# An antibody Fv against a Halodesulfovibrio cupin protein

An arginine stood on a loop of the target, a cupin domain-containing protein from Halodesulfovibrio, facing two aromatic side chains of an antibody Fv. All structures and binding effects described here were predicted by computation, and none was measured.

Target sequence: MHKSSILKNAVFNPDRVHERLIHESENAKIKSLHIKAGQEIPVQERKELGETMIVVLSGEGQLLGKHGVLDTLVRGDVVVADLRVPHGLRAKRDMTILASYTPAQENQEEL

Starting Fv: VH: QVQLVQSGAEVKKPGSSVKVSCKASGYTFIDSFMHWVRQAPGQGLEWMGWILAKYDTDQYNEKFKGRVTITADKSTSTAYMELSSLRSEDTAVYYCARSVGITLYWGQGTTVTVSS VL: DIQMTQSPSSLSASVGDRVTITCKASQNIYKRLAWYQQKPGKAPKSLISSASTLQSGVPSRFSGSGSGTDFTLTISSLQPEDFATYFCQQGRMIPLTFGQGTKVEIK

Backbone model:
């Protein structure tokens, strides 16, 4: 049993998106992402099959797809998607998200 | 009841293109991946690519890069696969298939014959 | 790409025989393997998902096992309708890849 306080311990890096690993097992990988206003996680295409859940814990931004902005995101929004669907994020305000991947993804930089 | 109904058999000359259709019914078309898989006579199965209509997102097997285009028409719940610059080795049965998880559920197949 | 290798390529068996087909992945695919049956002139039919989960309407004489790289399809007592070609498919990564097939023939 593990507890982590994502918002209490939030750290933003002015030079790049800051990531914290919360949990990793063969079943799941869970991390928080701390994205300053104007920072972006580029749209990525993945070959590995899997599912992601993204929860916006604070701030606001945009969900990005292959052909541009897919939706706006605010605190409390949840995105569930197949990892093969290209997706990225752009923060409009300082934004903290929880990202979960099932099953865990191997050896890749990840959203 | 889920059904995938494909267009009829085609005979093509080398260098031409073919476009096969796959009309889906009995499920929410835009929410499932539609795959295209082919099988040459006496051969195994070869994955060509897929589309997810909800996000207008497609990916292809690199073997077919530049020759295959997969599209979808949401209003008719129909997927299409177009293969260009046909060669005799493209003679095969072409299947559309819906996935649930990793499992494929197949249409009846469309025979494409490429001959001079 | 993940290569799938089936053994044997073909086998001859009699009604009532126990038949075992193996499938080997070139990389760990966990339990992300499906088995299909294909009869001549027909589309493949799903038998097993997730290595061992029997699909609806598939007789209990079919079973699957394995994880990682080594997988087995077993037909406990072969019936006349089971003479067909069997394929495995990995579902870890695109391109999705299939074994070469195993033709089960009447002896």
């Amino acid at each position: 049993m593990h507890k982590s306080s994502i918002l209490k311990n939030a750290v933003f890096n002015p030079d790049r998106v800051h990531e914290r690993l919360i949990h990793e097992s063969e079943n799941a990988k869970i991390k928080s992402l701390h994205i300053k206003a104007g920072q972006e996680i580029p749209v990525q295409e993945r070959k590995e099959l899997g599912e992601t859940m993204i929860v916006v814990l604070s701030g606001e931004g945009q969900l990005l797809g292959k052909h541009g902005v897919l939706d706006t995101l605010v605190r409390g929004d949840v995105v569930v998607a197949d990892l093969r669907v290209p997706h990225g994020l752009r923060a409009k305000r300082d934004m903290t998200i929880l990202a979960s991947y099932t099953p865990a993804q191997e050896n890749q930089e990840e959203l | 009841q889920v059904q995938l109904v494909q267009s009829g058999a085609e005979v093509k000359k080398p260098g031409s293109s073919v476009k096969v259709s796959c009309k889906a019914s009995g499920y929410t078309f835009i929410d499932s991946f539609m795959h295209w898989v082919r099988q040459a006579p006496g051969q195994g199965l070869e994955w060509m690519g897929w589309i997810l209509a909800k996000y207008d997102t497609d990916q292809y097997n690199e073997k077919f890069k530049g020759r295959v285009t997969i599209t979808a028409d949401k209003s008719t719940s129909t997927a299409y696969m177009e293969l260009s610059s046909l060669r005799s080795e493209d003679t095969a049965v072409y299947y559309c298939a819906r996935s649930v998880g990793i499992t494929l559920y197949w249409g009846q197949g469309t025979t494409v014959t490429v001959s001079s | 790409d993940i290569q799938m290798t089936q053994s044997p390529s073909s086998l001859s068996a009699s009604v009532g025989d126990r038949v075992t087909i193996t499938c080997k992945a070139s990389q760990n695919i966990y339990k992300r393997l499906a088995w299909y049956q294909q009869k001549p002139g027909k589309a493949p039919k799903s038998l097993i998902s997730s290595a061992s989960t029997l699909q609806s309407g598939v007789p209990s004489r079919f079973s699957g096992s394995g994880s990682g790289t080594d997988f087995t399809l077993t037909i406990s007592s072969l019936q006349p309708e089971d003479f067909a070609t069997y394929f495995c498919q990995q579902g870890r990564m695109i391109p999705l890849t299939f074994g070469q097939g195993t033709k089960v023939e009447i002896k």

HC and LC mark the antibody's heavy and light chains, each numbered sequentially. The arginine was target Arg84. Each trial was compared with the best design so far, called the working design.

## HC Phe33 to Trp and HC Trp50 to Phe

HC Phe33, in CDR-H1, rested against target Asp82 and Arg84, and HC Trp50, in CDR-H2, also met Arg84. The double mutation made no appreciable difference in silico. HC Trp33 added a hydrogen bond to Asp82 and contact with target Val85, while HC Phe50 still touched Arg84. The pose shifted, however, and losses in the LC may have offset the gains.

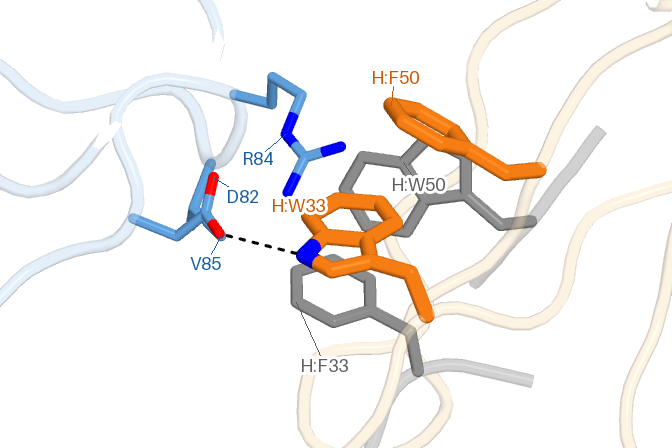
HC Phe33 to Trp and HC Trp50 to Phe beside target Asp82, Arg84 and Val85, with old side chains gray, new ones orange and target residues blue. These views use one predicted model apiece and draw its polar contacts as dashes; the text counts only contacts that most of the models share.

## HC Thr57 to Val and LC Tyr30 to Phe

HC Thr57, in CDR-H2, lay against target Pro86, and LC Tyr30, in CDR-L1, hydrogen-bonded to target Glu106. The calculation rated the pair about level with the working design. Valine, shaped like threonine, kept the proline contact, whereas phenylalanine lost steady touch with the target. The tyrosine's bond was apparently dispensable, unless the valine compensated.

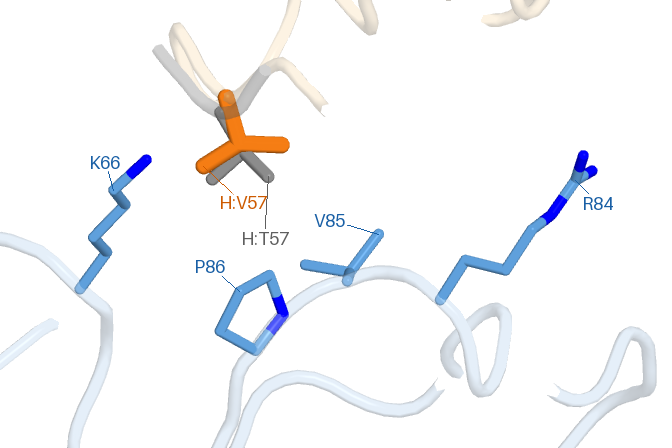
HC Thr57 to Val near target Lys66, Val85 and Pro86.

## HC His35 to Gln and LC Arg32 to Gly

HC His35, in CDR-H1, only grazed target Arg84. LC Arg32, in CDR-L1, bonded to the backbone of target Leu49 and leaned on Pro103. The computed result scarcely moved. Glutamine stayed marginal and glycine made no lasting contact, but LC Tyr30 reached target Glu26, and LC Arg92 traded its Glu106 salt bridge for a bond to the target Ala104 backbone. This rearrangement may have absorbed the loss.

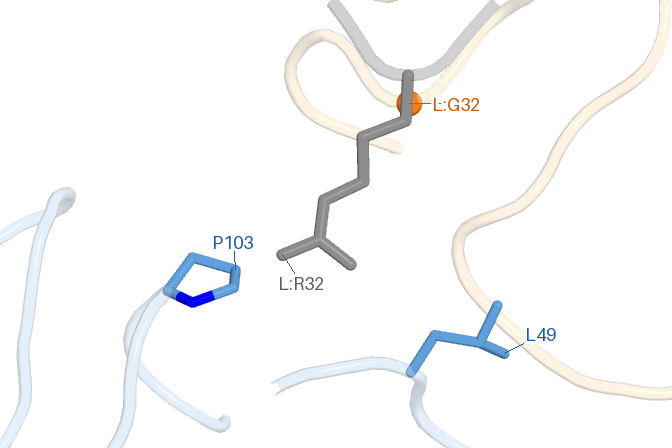
LC Arg32 to Gly near target Leu49 and Pro103.

## LC Gly91 to Gln

LC Gly91, in CDR-L3, brushed target Leu49. The mutation was neither favored nor disfavored by the calculation. Glutamine made equally little contact, suggesting room for a side chain but no partner for it.

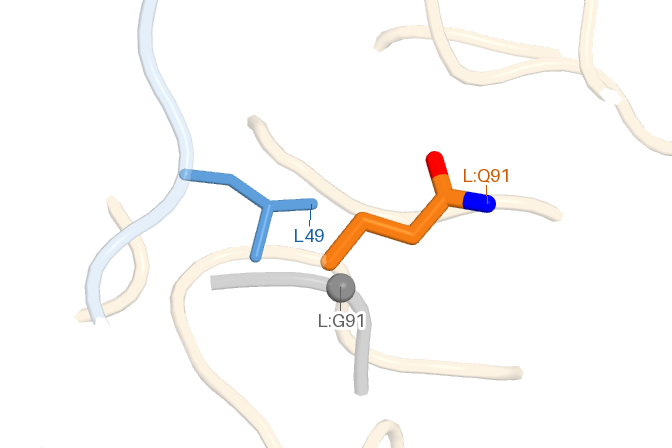
LC Gly91 to Gln beside target Leu49.

## LC Arg92 to Gln

LC Arg92, in CDR-L3, formed salt bridges with target Glu48 and Glu106 and a backbone-to-backbone hydrogen bond with Leu49. The variant underperformed in silico, and its complex could not be modelled with confidence. Removing a positive charge between two glutamates plausibly cost attraction that nothing else in this design replaced.

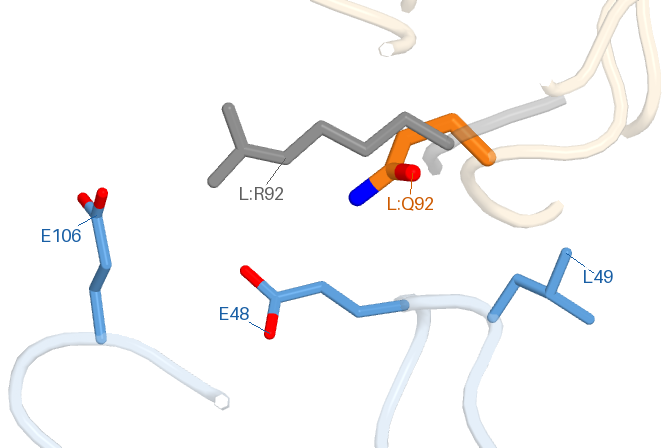
LC Arg92 to Gln among target Glu48, Leu49 and Glu106.

## HC Gln59 to Leu and LC Gly91 to Lys

HC Gln59, in CDR-H2, hydrogen-bonded to the backbone of target Arg46, while LC Gly91 hardly reached target Leu49. The calculation disfavored the pair and produced no reliable pose. Leucine could not supply that bond, and lysine may have put a charge in an unsuitable place, but their effects could not be separated.

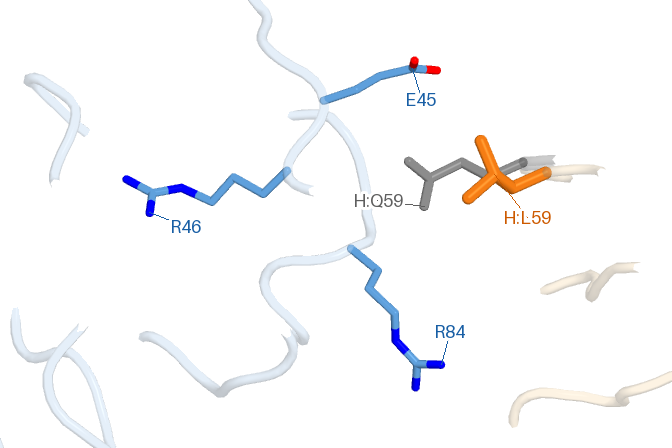
HC Gln59 to Leu near target Glu45, Arg46 and Arg84.

## LC Arg92 to His and LC Ile94 to Glu

LC Arg92 bridged target Glu48 and Glu106. LC Ile94, also in CDR-L3, lay along target Lys47, their backbones hydrogen-bonded. This pair outperformed the starting Fv in silico and became the working design.

Both positions kept their backbone bonds. LC His92 gave up the salt bridges, but LC Glu94 gained packing and a salt bridge with target Arg84. The new ion pair probably outweighed the losses, which included the contacts of LC Arg32 and LC Leu96 with target Leu49, although neither mutation was tested alone.

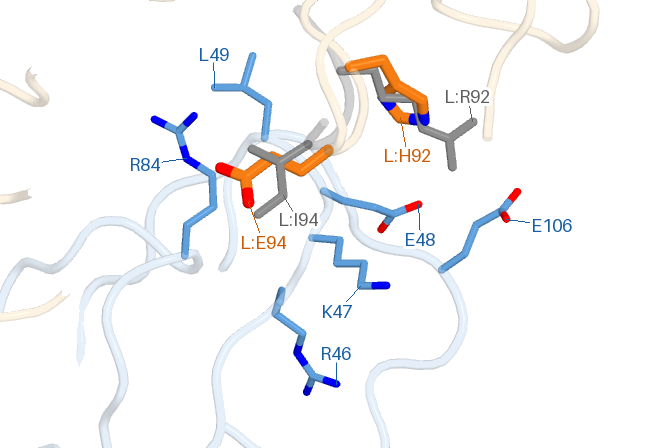
LC Arg92 to His and LC Ile94 to Glu with target Lys47, Glu48, Leu49, Arg84 and Glu106.

## HC Thr57 to Ser

HC Thr57 still sat against target Pro86. Serine was disfavored by the calculation. Lacking threonine's methyl group, it only skimmed the proline ring. Together with the earlier tolerance of valine, this suggested that nonpolar bulk mattered more here than the hydroxyl.

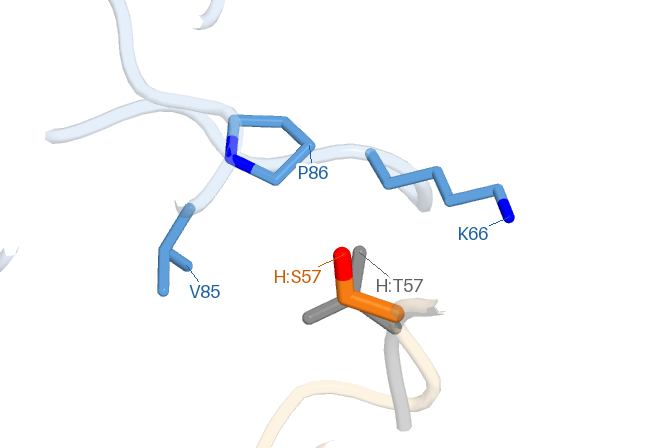
HC Thr57 to Ser near target Lys66, Val85 and Pro86.

## HC Phe33 to Trp and HC Trp50 to Tyr

HC Phe33 covered target Asp82 and Arg84, while HC Trp50 now made only glancing contact with Arg84. The pair underperformed by a wide margin in silico, leaving no trustworthy pose. Tryptophan at HC 33 had been tolerated alongside HC Phe50, so the tyrosine hydroxyl, or crowding now that LC Glu94 engaged Arg84, may have been responsible.

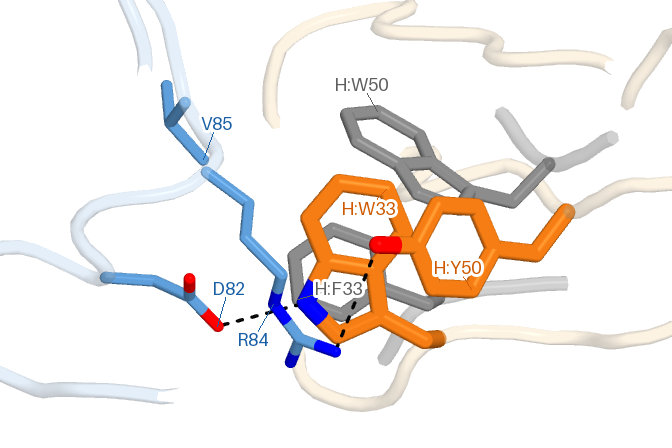
HC Phe33 to Trp and HC Trp50 to Tyr near target Asp82, Arg84 and Val85.

## LC Glu94 to Asp

LC Glu94 contacted target Lys47 and both packed and paired with Arg84. The shorter acid underperformed in silico. Aspartate retained the salt bridge and the Lys47 contacts but lost the packing on Arg84, implying that glutamate's extra methylene contributed something beyond charge.

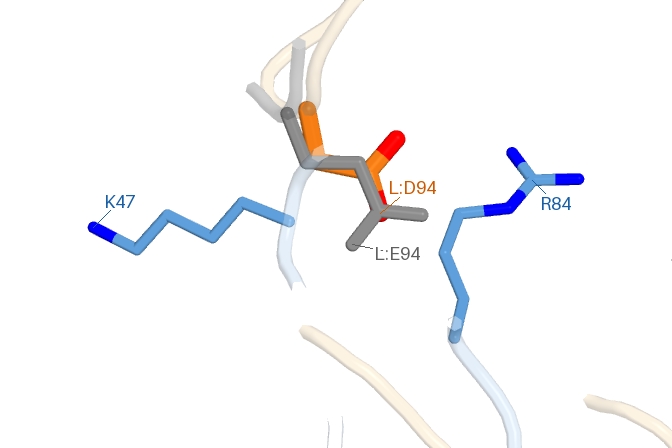
LC Glu94 to Asp with target Lys47 and Arg84.

## HC Asp56 to Gly

HC Asp56, in CDR-H2, touched target His67 and hydrogen-bonded to it through its own backbone. The calculation disfavored glycine, which all but lost contact with the histidine. Removing the side chain may have loosened the loop enough to cost even the backbone bond.

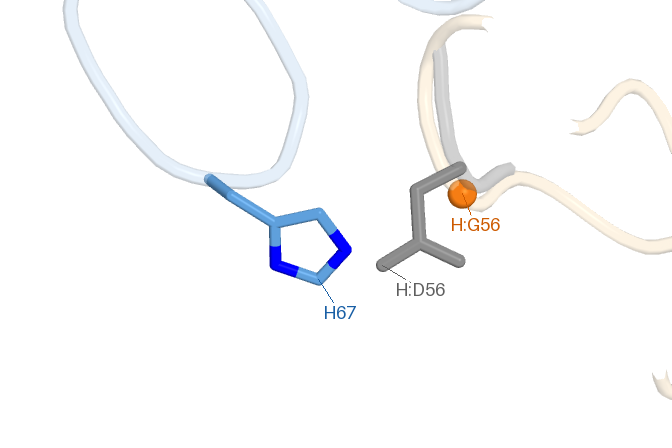
HC Asp56 to Gly beside target His67.

## HC Ser99 to Glu

HC Ser99, in CDR-H3, had no consistent contact with the target. Glutamate was favored by the calculation and was carried forward. It gave target Arg84 a second salt bridge, and LC Leu96 regained contact with target Leu49. The new carboxylate also approached target Asp82, but attraction to the arginine seemingly exceeded that repulsion.

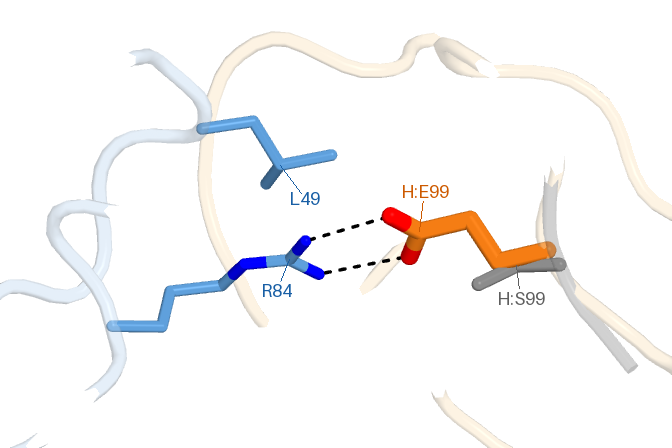
HC Ser99 to Glu with target Leu49 and Arg84.

## HC Thr57 to Val and LC His92 to Lys

HC Thr57 contacted target Pro86, and LC His92 held only its backbone bond to target Leu49. Together the mutations outperformed the working design in silico, and both were kept. Valine packed against target Lys66 as well as Pro86, and lysine restored salt bridges to target Glu48 and Glu106. Recovered charge pairing and broader packing could each have contributed.

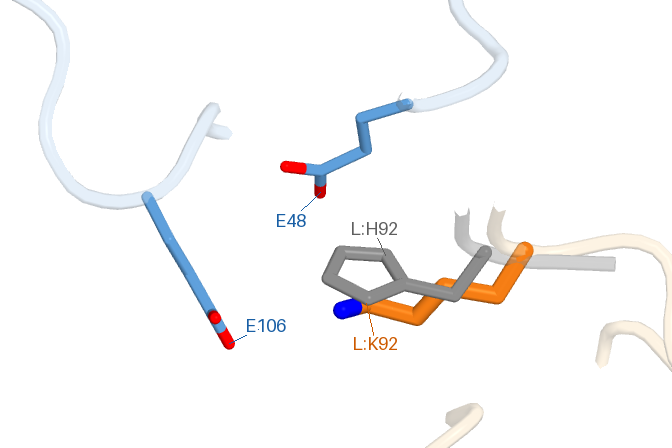
LC His92 to Lys with target Glu48 and Glu106.

## LC Tyr30 to Glu and LC Leu96 to Ile

LC Tyr30 now rested on target Glu26, and LC Leu96, in CDR-L3, on target Leu49. The calculation showed no clear preference, so the working design stood. Glutamate made no stable contact, while isoleucine preserved the nonpolar one. A renewed bond from LC Arg32 to the Leu49 backbone may have helped offset the lost ring.

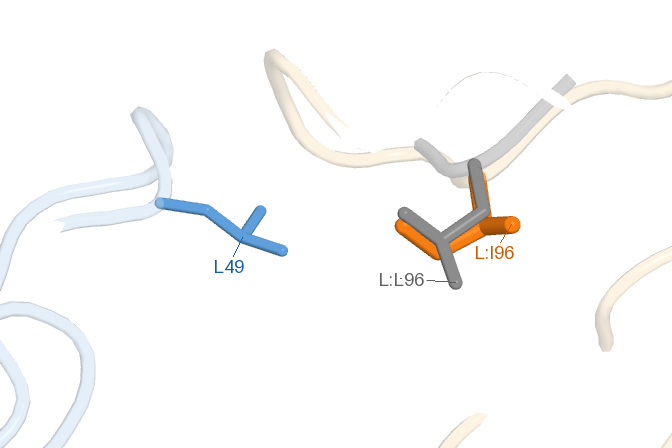
LC Leu96 to Ile beside target Leu49.

## LC Gly91 to Gln in the changed background

LC Gly91 remained at the fringe of target Leu49. Neutral in the starting Fv, this mutation now outperformed the working design in silico and was retained. Glutamine still scarcely met Leu49, and LC Lys92 lost its salt bridge to target Glu48, so the contacts did not explain the gain.

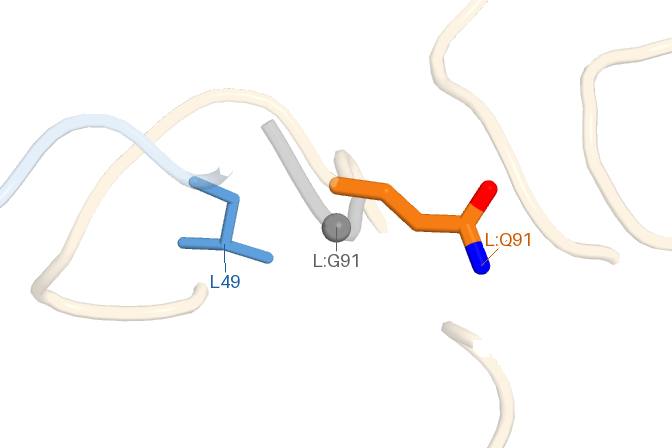
LC Gly91 to Gln next to target Leu49.

## The resulting design

The best design carried HC Thr57 to Val, HC Ser99 to Glu, LC Gly91 to Gln, LC Arg92 to Lys and LC Ile94 to Glu. It far outperformed the starting Fv in silico, with a confidently predicted interface.

Final Fv: VH: QVQLVQSGAEVKKPGSSVKVSCKASGYTFIDSFMHWVRQAPGQGLEWMGWILAKYDVDQYNEKFKGRVTITADKSTSTAYMELSSLRSEDTAVYYCAREVGITLYWGQGTTVTVSS VL: DIQMTQSPSSLSASVGDRVTITCKASQNIYKRLAWYQQKPGKAPKSLISSASTLQSGVPSRFSGSGSGTDFTLTISSLQPEDFATYFCQQQKMEPLTFGQGTKVEIK

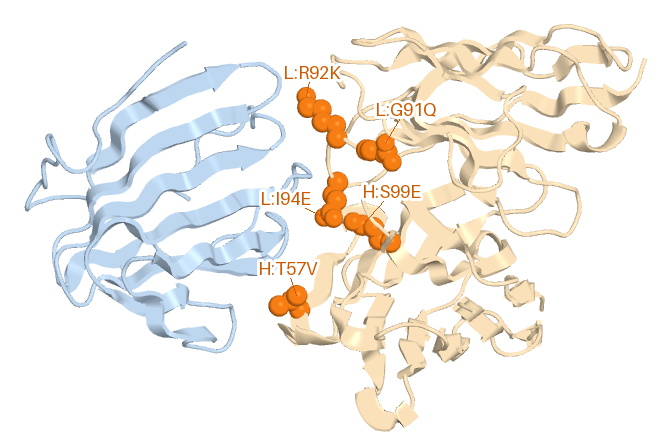
The final complex, with the target pale blue, the binder pale orange and side chains that differ from the start as orange spheres.

## What the target wanted from a binder

The predictions favored surrounding target Arg84 with glutamates at HC 99 and LC 94, with HC Phe33 packed alongside. Toward target Glu48 and Glu106 they favored positive side chains: in the final model LC Lys92 paired with Glu106 and LC Arg32 with Glu48. Backbone bonds from LC 92 and LC 94 held CDR-L3 against target Leu49 and Lys47. Glutamine at LC 91 helped only in the later background.

Nonpolar contacts completed the modelled interface. Target Pro86 suited a branched valine or threonine at HC 57, and target Leu49 a leucine or isoleucine at LC 96. HC Tyr55, never varied, covered target Leu70 and Val85.

The predictions argued against shortening side chains to Ser at HC 57, Gly at HC 56 or Asp at LC 94, and against Gln at LC 92. They also disfavored HC Leu59 combined with LC Lys91 and, most strongly, HC Trp33 combined with HC Tyr50.